Interviewer: A phenylalanine on a strand, near a loop rich in charged residues, marks this site on a gamma-glutamylcyclotransferase family protein from Fangia hongkongensis. The binder is a nanobody, and both chains are numbered sequentially.

The target: MGRTDLLFSYGTLQDEKVQISTYKRTLNGKKDSLSGYRLSVIKITNPEVVRLSGKKEHPALVFTGDKADLVFGMVFELDHVELLLTDKYEGHDYLREEVTLDSGKKAWIYVPKGEVDA

The starting nanobody: QVQLVESGGGLVQAGGSLRLSCAASRRTFSIDAMAWFRQAPGKEREFVAKIDWERGYTTYGDSVKGRFTISRDKGKNTVYLQMDSLKPEDTAVYYCAAYEFDPYTGYYGQPDYWGQGTQVTVSS

Structure prediction before any mutation:
Amino acid sequence: MGRTDLLFSYGTLQDEKVQISTYKRTLNGKKDSLSGYRLSVIKITNPEVVRLSGKKEHPALVFTGDKADLVFGMVFELDHVELLLTDKYEGHDYLREEVTLDSGKKAWIYVPKGEVDA
Amino acid sequence: QVQLVESGGGLVQAGGSLRLSCAASRRTFSIDAMAWFRQAPGKEREFVAKIDWERGYTTYGDSVKGRFTISRDKGKNTVYLQMDSLKPEDTAVYYCAAYEFDPYTGYYGQPDYWGQGTQVTVSS
């Protein structure tokens, strides 16, 4: 039985076009939320991500530690290869971290490498 | 336009209990989560508890965990705060708040709507 990774997505990976380009399939997601974070915006430097998403600015999670802060998104099940493909899609501007979602599920998120507008 | 109306505040002795209610009256928003905050005189507003509307997941501030319970009645668009083992330090104006999630633009962290508050006073 292979390992399943959970990915919490609040941005462009929810888009079917991006999913098909990245994973060669659409994903089935379940609604969830992440406490202690807010959304901000970063400028994307990866030209392939800009091309696929159609946007030069993407939302980014910023840790606040404030339990009142809440970001809604979708949780997707990925196999390990698909997680590595996600790293390739995100990795130029983002780093992967594991968190516990409000449901209690452990999931991967991507956080910005650099400065984030507040 | 969303209106949040708190009720159930009052004066209670330390060790006692109160139950706050907050009814959401509105036509054009969907509730994704509701919360309680409080503000004592001269202090910053403090997070108390929140509840995911559809799934019921709860989060509590450290100072109230184990003593307060948040719940909701989806049919009445109402959130409740059961406050047990009350302490004088719980004296504050308690505010109801609501979160509205847009799946395309995301949510920025803080609640979108706020009530006017209800006073809770805990005497020693």
């Amino acid at each position: 039985m292979g390992r399943t990774d959970l990915l919490f997505s609040y941005g462009t990976l929810q888009d079917e076009k991006v999913q098909i380009s990245t994973y060669k399939r659409t994903l089935n997601g379940k609604k969830d939320s992440l406490s202690g974070y807010r959304l901000s915006v970063i400028k994307i430097t990866n030209p392939e991500v800009v091309r696929l998403s159609g946007k030069k600015e993407h939302p980014a999670l910023v840790f606040t530690g404030d339990k009142a802060d809440l970001v809604f998104g979708m949780v997707f099940e990925l196999d390990h290869v698909e997680l590595l493909l996600t790293d390739k899609y995100e990795g130029h501007d983002y780093l992967r971290e594991e968190v516990t979602l409000d449901s209690g599920k452990k999931a991967w998120i991507y956080v910005p490498k650099g400065e984030v507008d507040a | 336009q969303v209106q949040l109306v708190e009720s159930g505040g009052g004066l209670v002795q330390a060790g006692g209990s109160l139950r706050l209610s907050c009814a959401a009256s509105r036509r054009t928003f969907s509730i994704d989560a509701m919360a309680w905050f409080r503000q004592a005189p001269g202090k910053e507003r403090e997070f108390v508890a929140k509840i995911d509307w559809e799934r019921g997941y709860t989060t509590y501030g450290d100072s109230v965990k184990g003593r307060f319970t948040i719940s909701r009645d989806k049919g009445k668009n109402t959130v409740y705060l059961q406050m047990d083992s009350l302490k004088p330090e719980d004296t504050a104006v308690y505010y109801c708040a609501a979160y509205e999630f847009d799946p395309y633009t995301g949510y920025y962290g803080q609640p979108d709507y706020w009530g006017q508050g209800t006073q809770v006073t805990v005497s020693s």

How do they meet?

Designer: Every structure and outcome here is computed, with nothing measured. The nanobody's D32 and F101 rest against that phenylalanine, target F72, while its framework and CDR3 engage target residues K67 to L70. This design is the first template, and any mutant that improves on the template replaces it.

Interviewer: Would R55G bind better or worse than the template?

Designer: Worse, by prediction. In CDR2, R55 lies against target K31, and with glycine the nanobody cannot be placed reliably. Added loop flexibility may be the cause.

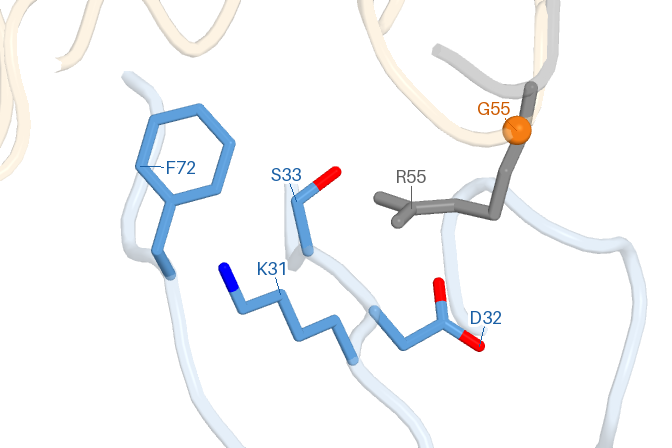
R55G near target K31 and F72, with the old side chain gray, the new orange and target residues blue. Here and below, any dashes link polar atoms that lie close in one sampled model; the text counts only contacts that most of the models share.

Interviewer: Does R55S/Q110I raise binding?

Designer: No, it lowers predicted binding sharply, leaving no dependable pose. Isoleucine cannot make the hydrogen bond from Q110, in CDR3, to target D69, though the serine may share the blame.

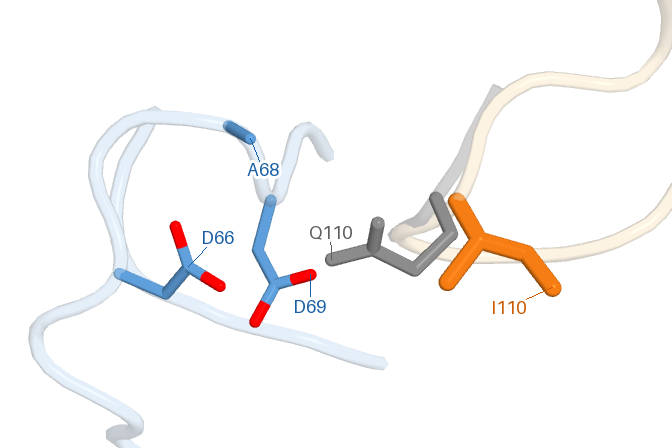
Q110I laid onto the template's pose, beside target D66, A68 and D69.

Interviewer: I need a binder at least as good as the template. Does Y57Q/Y99F clear that bar?

Designer: No, it is expected to fall far short, and its placement is uncertain. It removes both the CDR2 ring lying against target D102 and S103 and the CDR3 hydroxyl that bonds to the backbone of target A68. Either loss could matter.

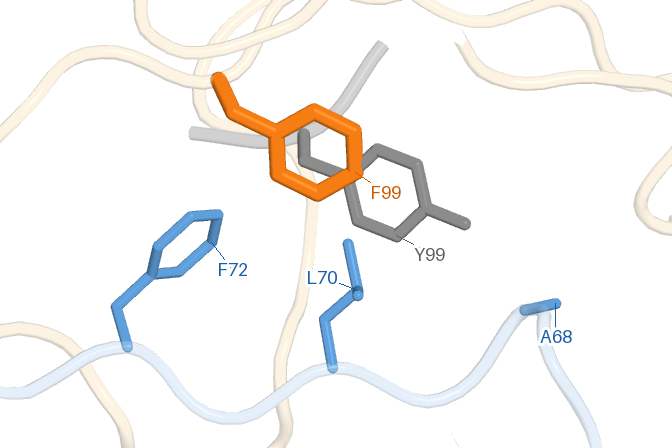
Y99F with target A68, L70 and F72.

Interviewer: True or false: R55D/Y107I would outperform the template.

Designer: False; it is predicted to underperform badly, with no clear docking. In the template, R55 meets target K31 and CDR3's Y107 only grazes target L39, so these contacts hardly explain so large a drop.

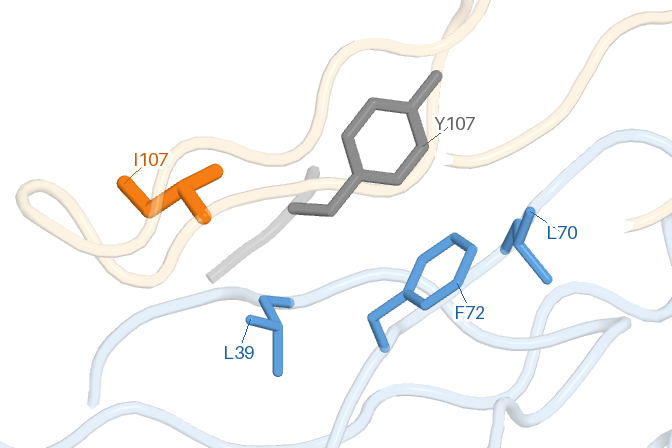
Y107I laid onto the template's pose, with target L39, L70 and F72.

Interviewer: Would T105N/Q110R outcompete the template?

Designer: As modelled, yes, and it becomes the template. R110 turns the hydrogen bond with target D69 into a salt bridge, despite approaching the like charge of target R38. Binder position 105 has no steady contact before or after, so arginine is the likelier contributor, but the changes are not separated.

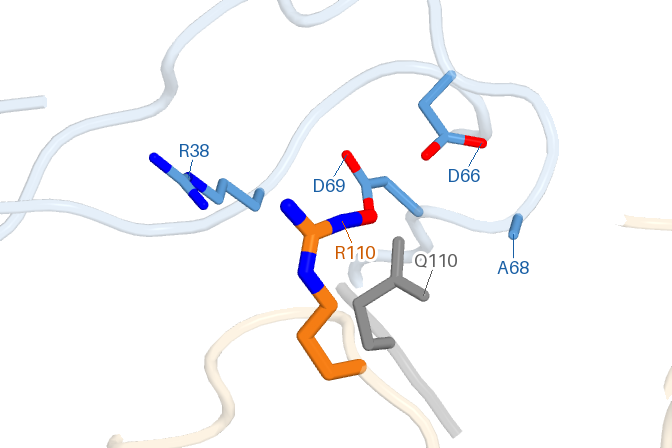
Q110R among target R38, D66, A68 and D69.

Interviewer: In which direction does D52S/G109L push binding?

Designer: Steeply downward in the prediction, with no trustworthy pose. CDR2's D52 only brushes target S33 and F72, whereas CDR3's G109 pairs backbone to backbone with target L70. Leucine might disturb that pairing, or serine might unsettle CDR2.

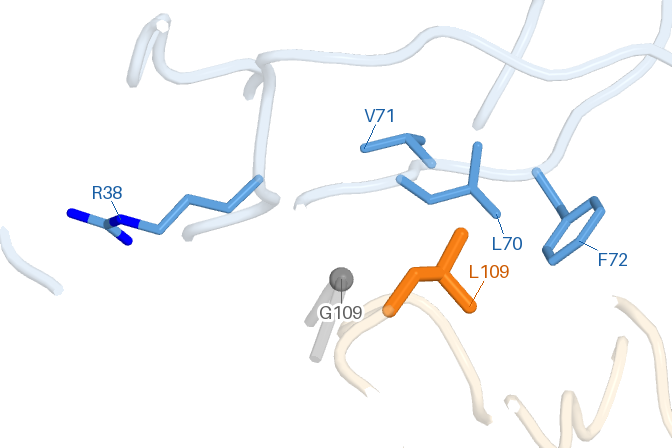
G109L with target R38, L70, V71 and F72.

Interviewer: Is A33T better or worse?

Designer: Better, by prediction, and it is carried forward. In CDR1, alanine scarcely reaches target L70 and F72, while threonine sits against L70. CDR3 gains too: Y107 forms a backbone hydrogen bond with target F72, and Y108 leans on target R38 and bonds to D69. The binder's R110 also loses its close approach to R38. Filling a small gap may help seat the neighbouring loop.

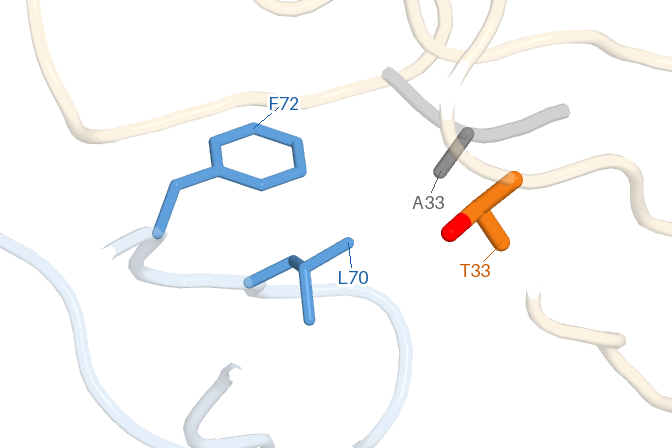
A33T beside target L70 and F72.

Interviewer: Does G56Y/Y107E raise binding?

Designer: No, computed binding falls heavily, and no reliable pose emerges. Glutamate replaces a ring that lies against target F72, probably a poor place for charge. G56 has no steady target contact, but its replacement could strain the CDR2 turn.

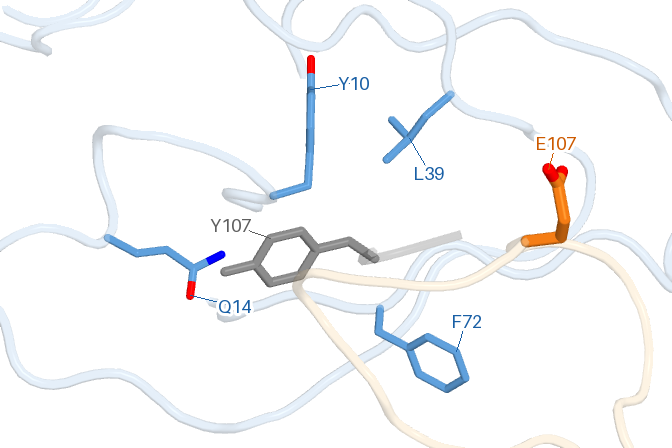
Y107E laid onto the template's pose, with target Y10, Q14, L39 and F72.

Interviewer: Is D32L at least as good as the template?

Designer: No, it is predicted to fall short. This CDR1 position touches target F72 either way, but the binder's Y108 loses its contacts with target R38 and D69. Leucine looks a natural partner for phenylalanine, yet seems to carry an indirect cost.

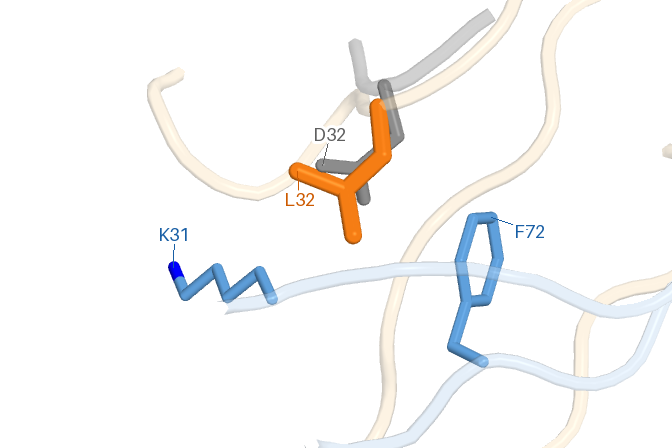
The binder's D32L beside target K31 and F72.

Interviewer: True or false: T59S would outperform the template.

Designer: False; it is expected to do far worse, with no settled pose. T59, in CDR2, rests against target K67. Serine keeps the hydroxyl but lacks the methyl, suggesting that threonine's packing or its preference for a strand conformation matters.

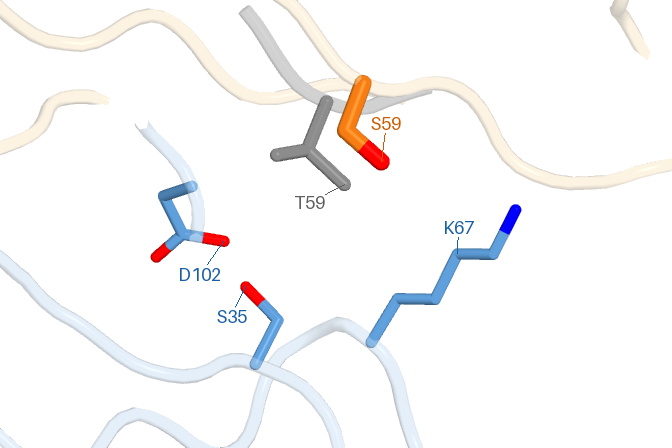
T59S with target S35, K67 and D102.

Interviewer: Would R55Q/Y108E outcompete the template?

Designer: No, as modelled it would lose. E108 still touches target R38 and L39 and gains a salt bridge with R38, but gives up the hydrogen bond to D69. Binder position 55 also leaves target K31, and T33 leaves target L70. The new charge pair apparently cannot cover those losses.

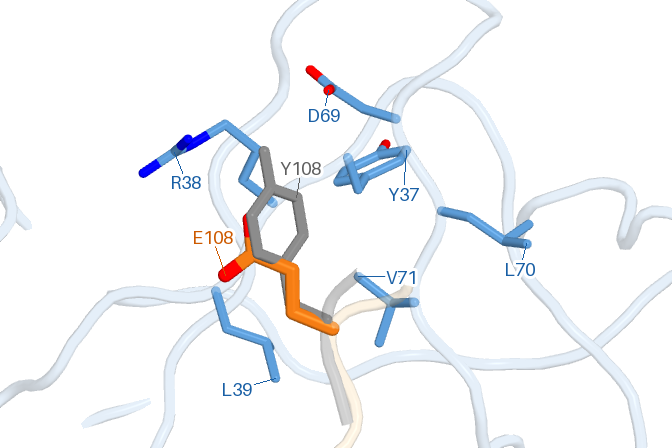
Y108E with target R38, L39 and D69.

Interviewer: Which way does Y108S/G109N push binding?

Designer: Downward, by prediction. N109 keeps the backbone bond to target L70, but S108 only skims target R38 and L39, and the binder's Y107 loses its backbone bond to target F72. The missing ring is a plausible cause, though not an isolated one.

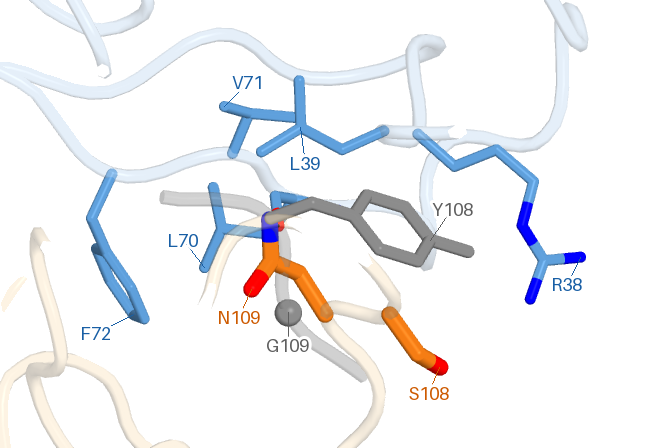
Y108S/G109N near target R38, L39, L70 and F72, with the old binder laid onto the new pose.

Interviewer: Would D52N/R55E bind better or worse?

Designer: Better, as computed, so both changes join the template. Position 52 has no steady target contact in either form, and E55 trades contact with target K31 for a glancing touch on K30. An acid may suit those lysines better than arginine does, but the contacts explain little, and neither change can take sole credit.

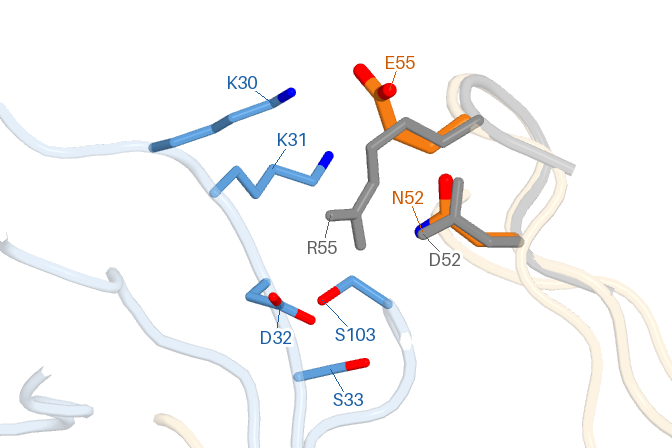
D52N/R55E near target K30, K31, D32 and S33.

Interviewer: Does Y57F/Y108H at least match the template?

Designer: No, its predicted binding falls far short. F57 still lies against target D102 and S103. H108, however, loses the tyrosine's hold on target R38 and D69 and merely brushes L39, L70 and V71, making it the stronger suspect.

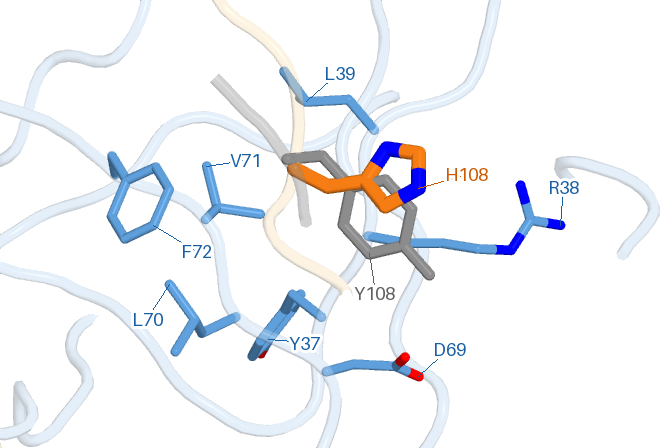
Y108H with target R38, L39, D69, L70 and V71.

Interviewer: True or false: Y99R/Y108F would outperform the template.

Designer: False; it is predicted to be much weaker. R99 touches target L70 and F72 without bonding to A68, and F108 retains only target L39. The pose shifts, breaking the backbone bonds to target L70 and F72 and a salt bridge that the template's R110 makes with target D66. The two tyrosine hydroxyls may help keep CDR3 aligned.

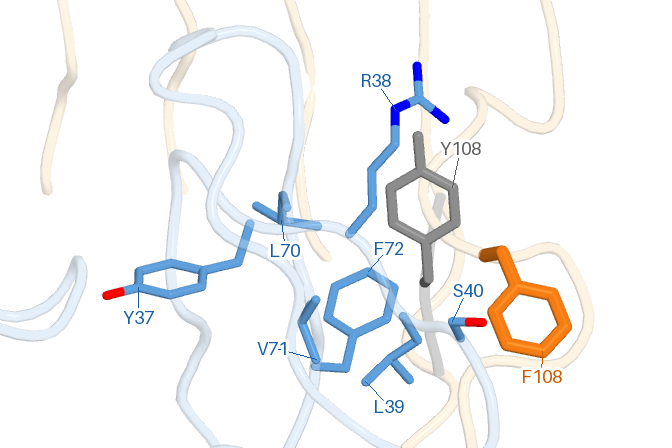
Y108F with target R38, L39, L70 and F72.

Interviewer: Would Y57W/G109R outcompete the template?

Designer: Plausibly not; the predictions look evenly matched, so the template stays. W57 keeps target D102 and S103 and adds the target's D32. R109 preserves the backbone bond to target L70 and reaches F72, while the binder's Y108 adds target V71. The extra bulk fits, with no evident benefit.

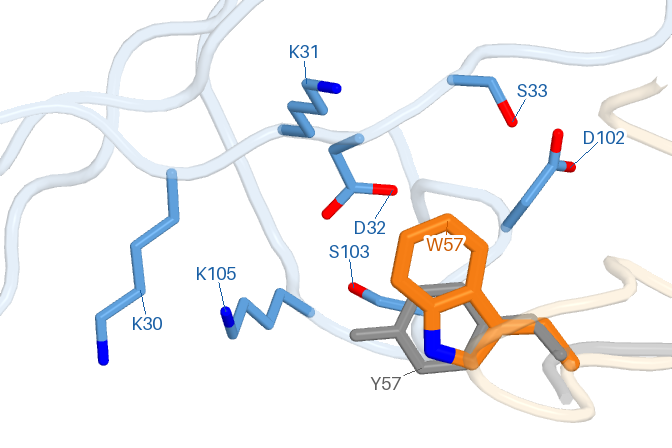
Y57W with target D32, D102 and S103.

Interviewer: Which design comes out best?

Designer: The one carrying A33T/D52N/R55E/T105N/Q110R, with a confidently modelled interface and far better predicted binding than the start.

Its sequence: QVQLVESGGGLVQAGGSLRLSCAASRRTFSIDTMAWFRQAPGKEREFVAKINWEEGYTTYGDSVKGRFTISRDKGKNTVYLQMDSLKPEDTAVYYCAAYEFDPYNGYYGRPDYWGQGTQVTVSS

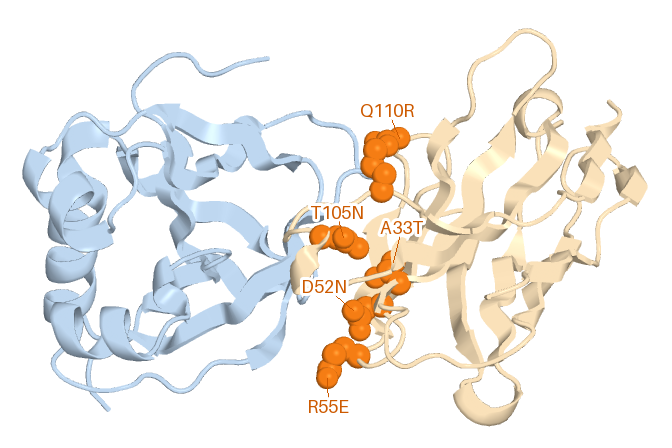
The final complex, target pale blue and binder pale orange, with side chains that differ from the start as orange spheres.

Interviewer: What does this target want from a binder?

Designer: The predictions favor a CDR3 whose backbone, at 107 and 109, pairs with target F72 and L70. Around those two hydrophobic residues, the binder supplies aromatic Y99, F101 and Y107, a small branched T33, and D32. Tyrosine at 108 offers both a ring for target R38 and L39 and a hydrogen bond to D69, while arginine at 110 complements target D66 and D69.

The target's K67 and A68 are held by the binder's aromatic F37 and F47, branched T59, charged K50 and D62, and the backbone of Y60. An aromatic at binder position 57 covers target D102 and S103, and N52 with E55 is favored as a pair.

The predictions argue against glycine at binder position 55, leucine at 32 and serine at 59. Every mutant replacing Y99, Y107 or Y108 also fares worse, though always alongside another change, so those tyrosines are safest kept.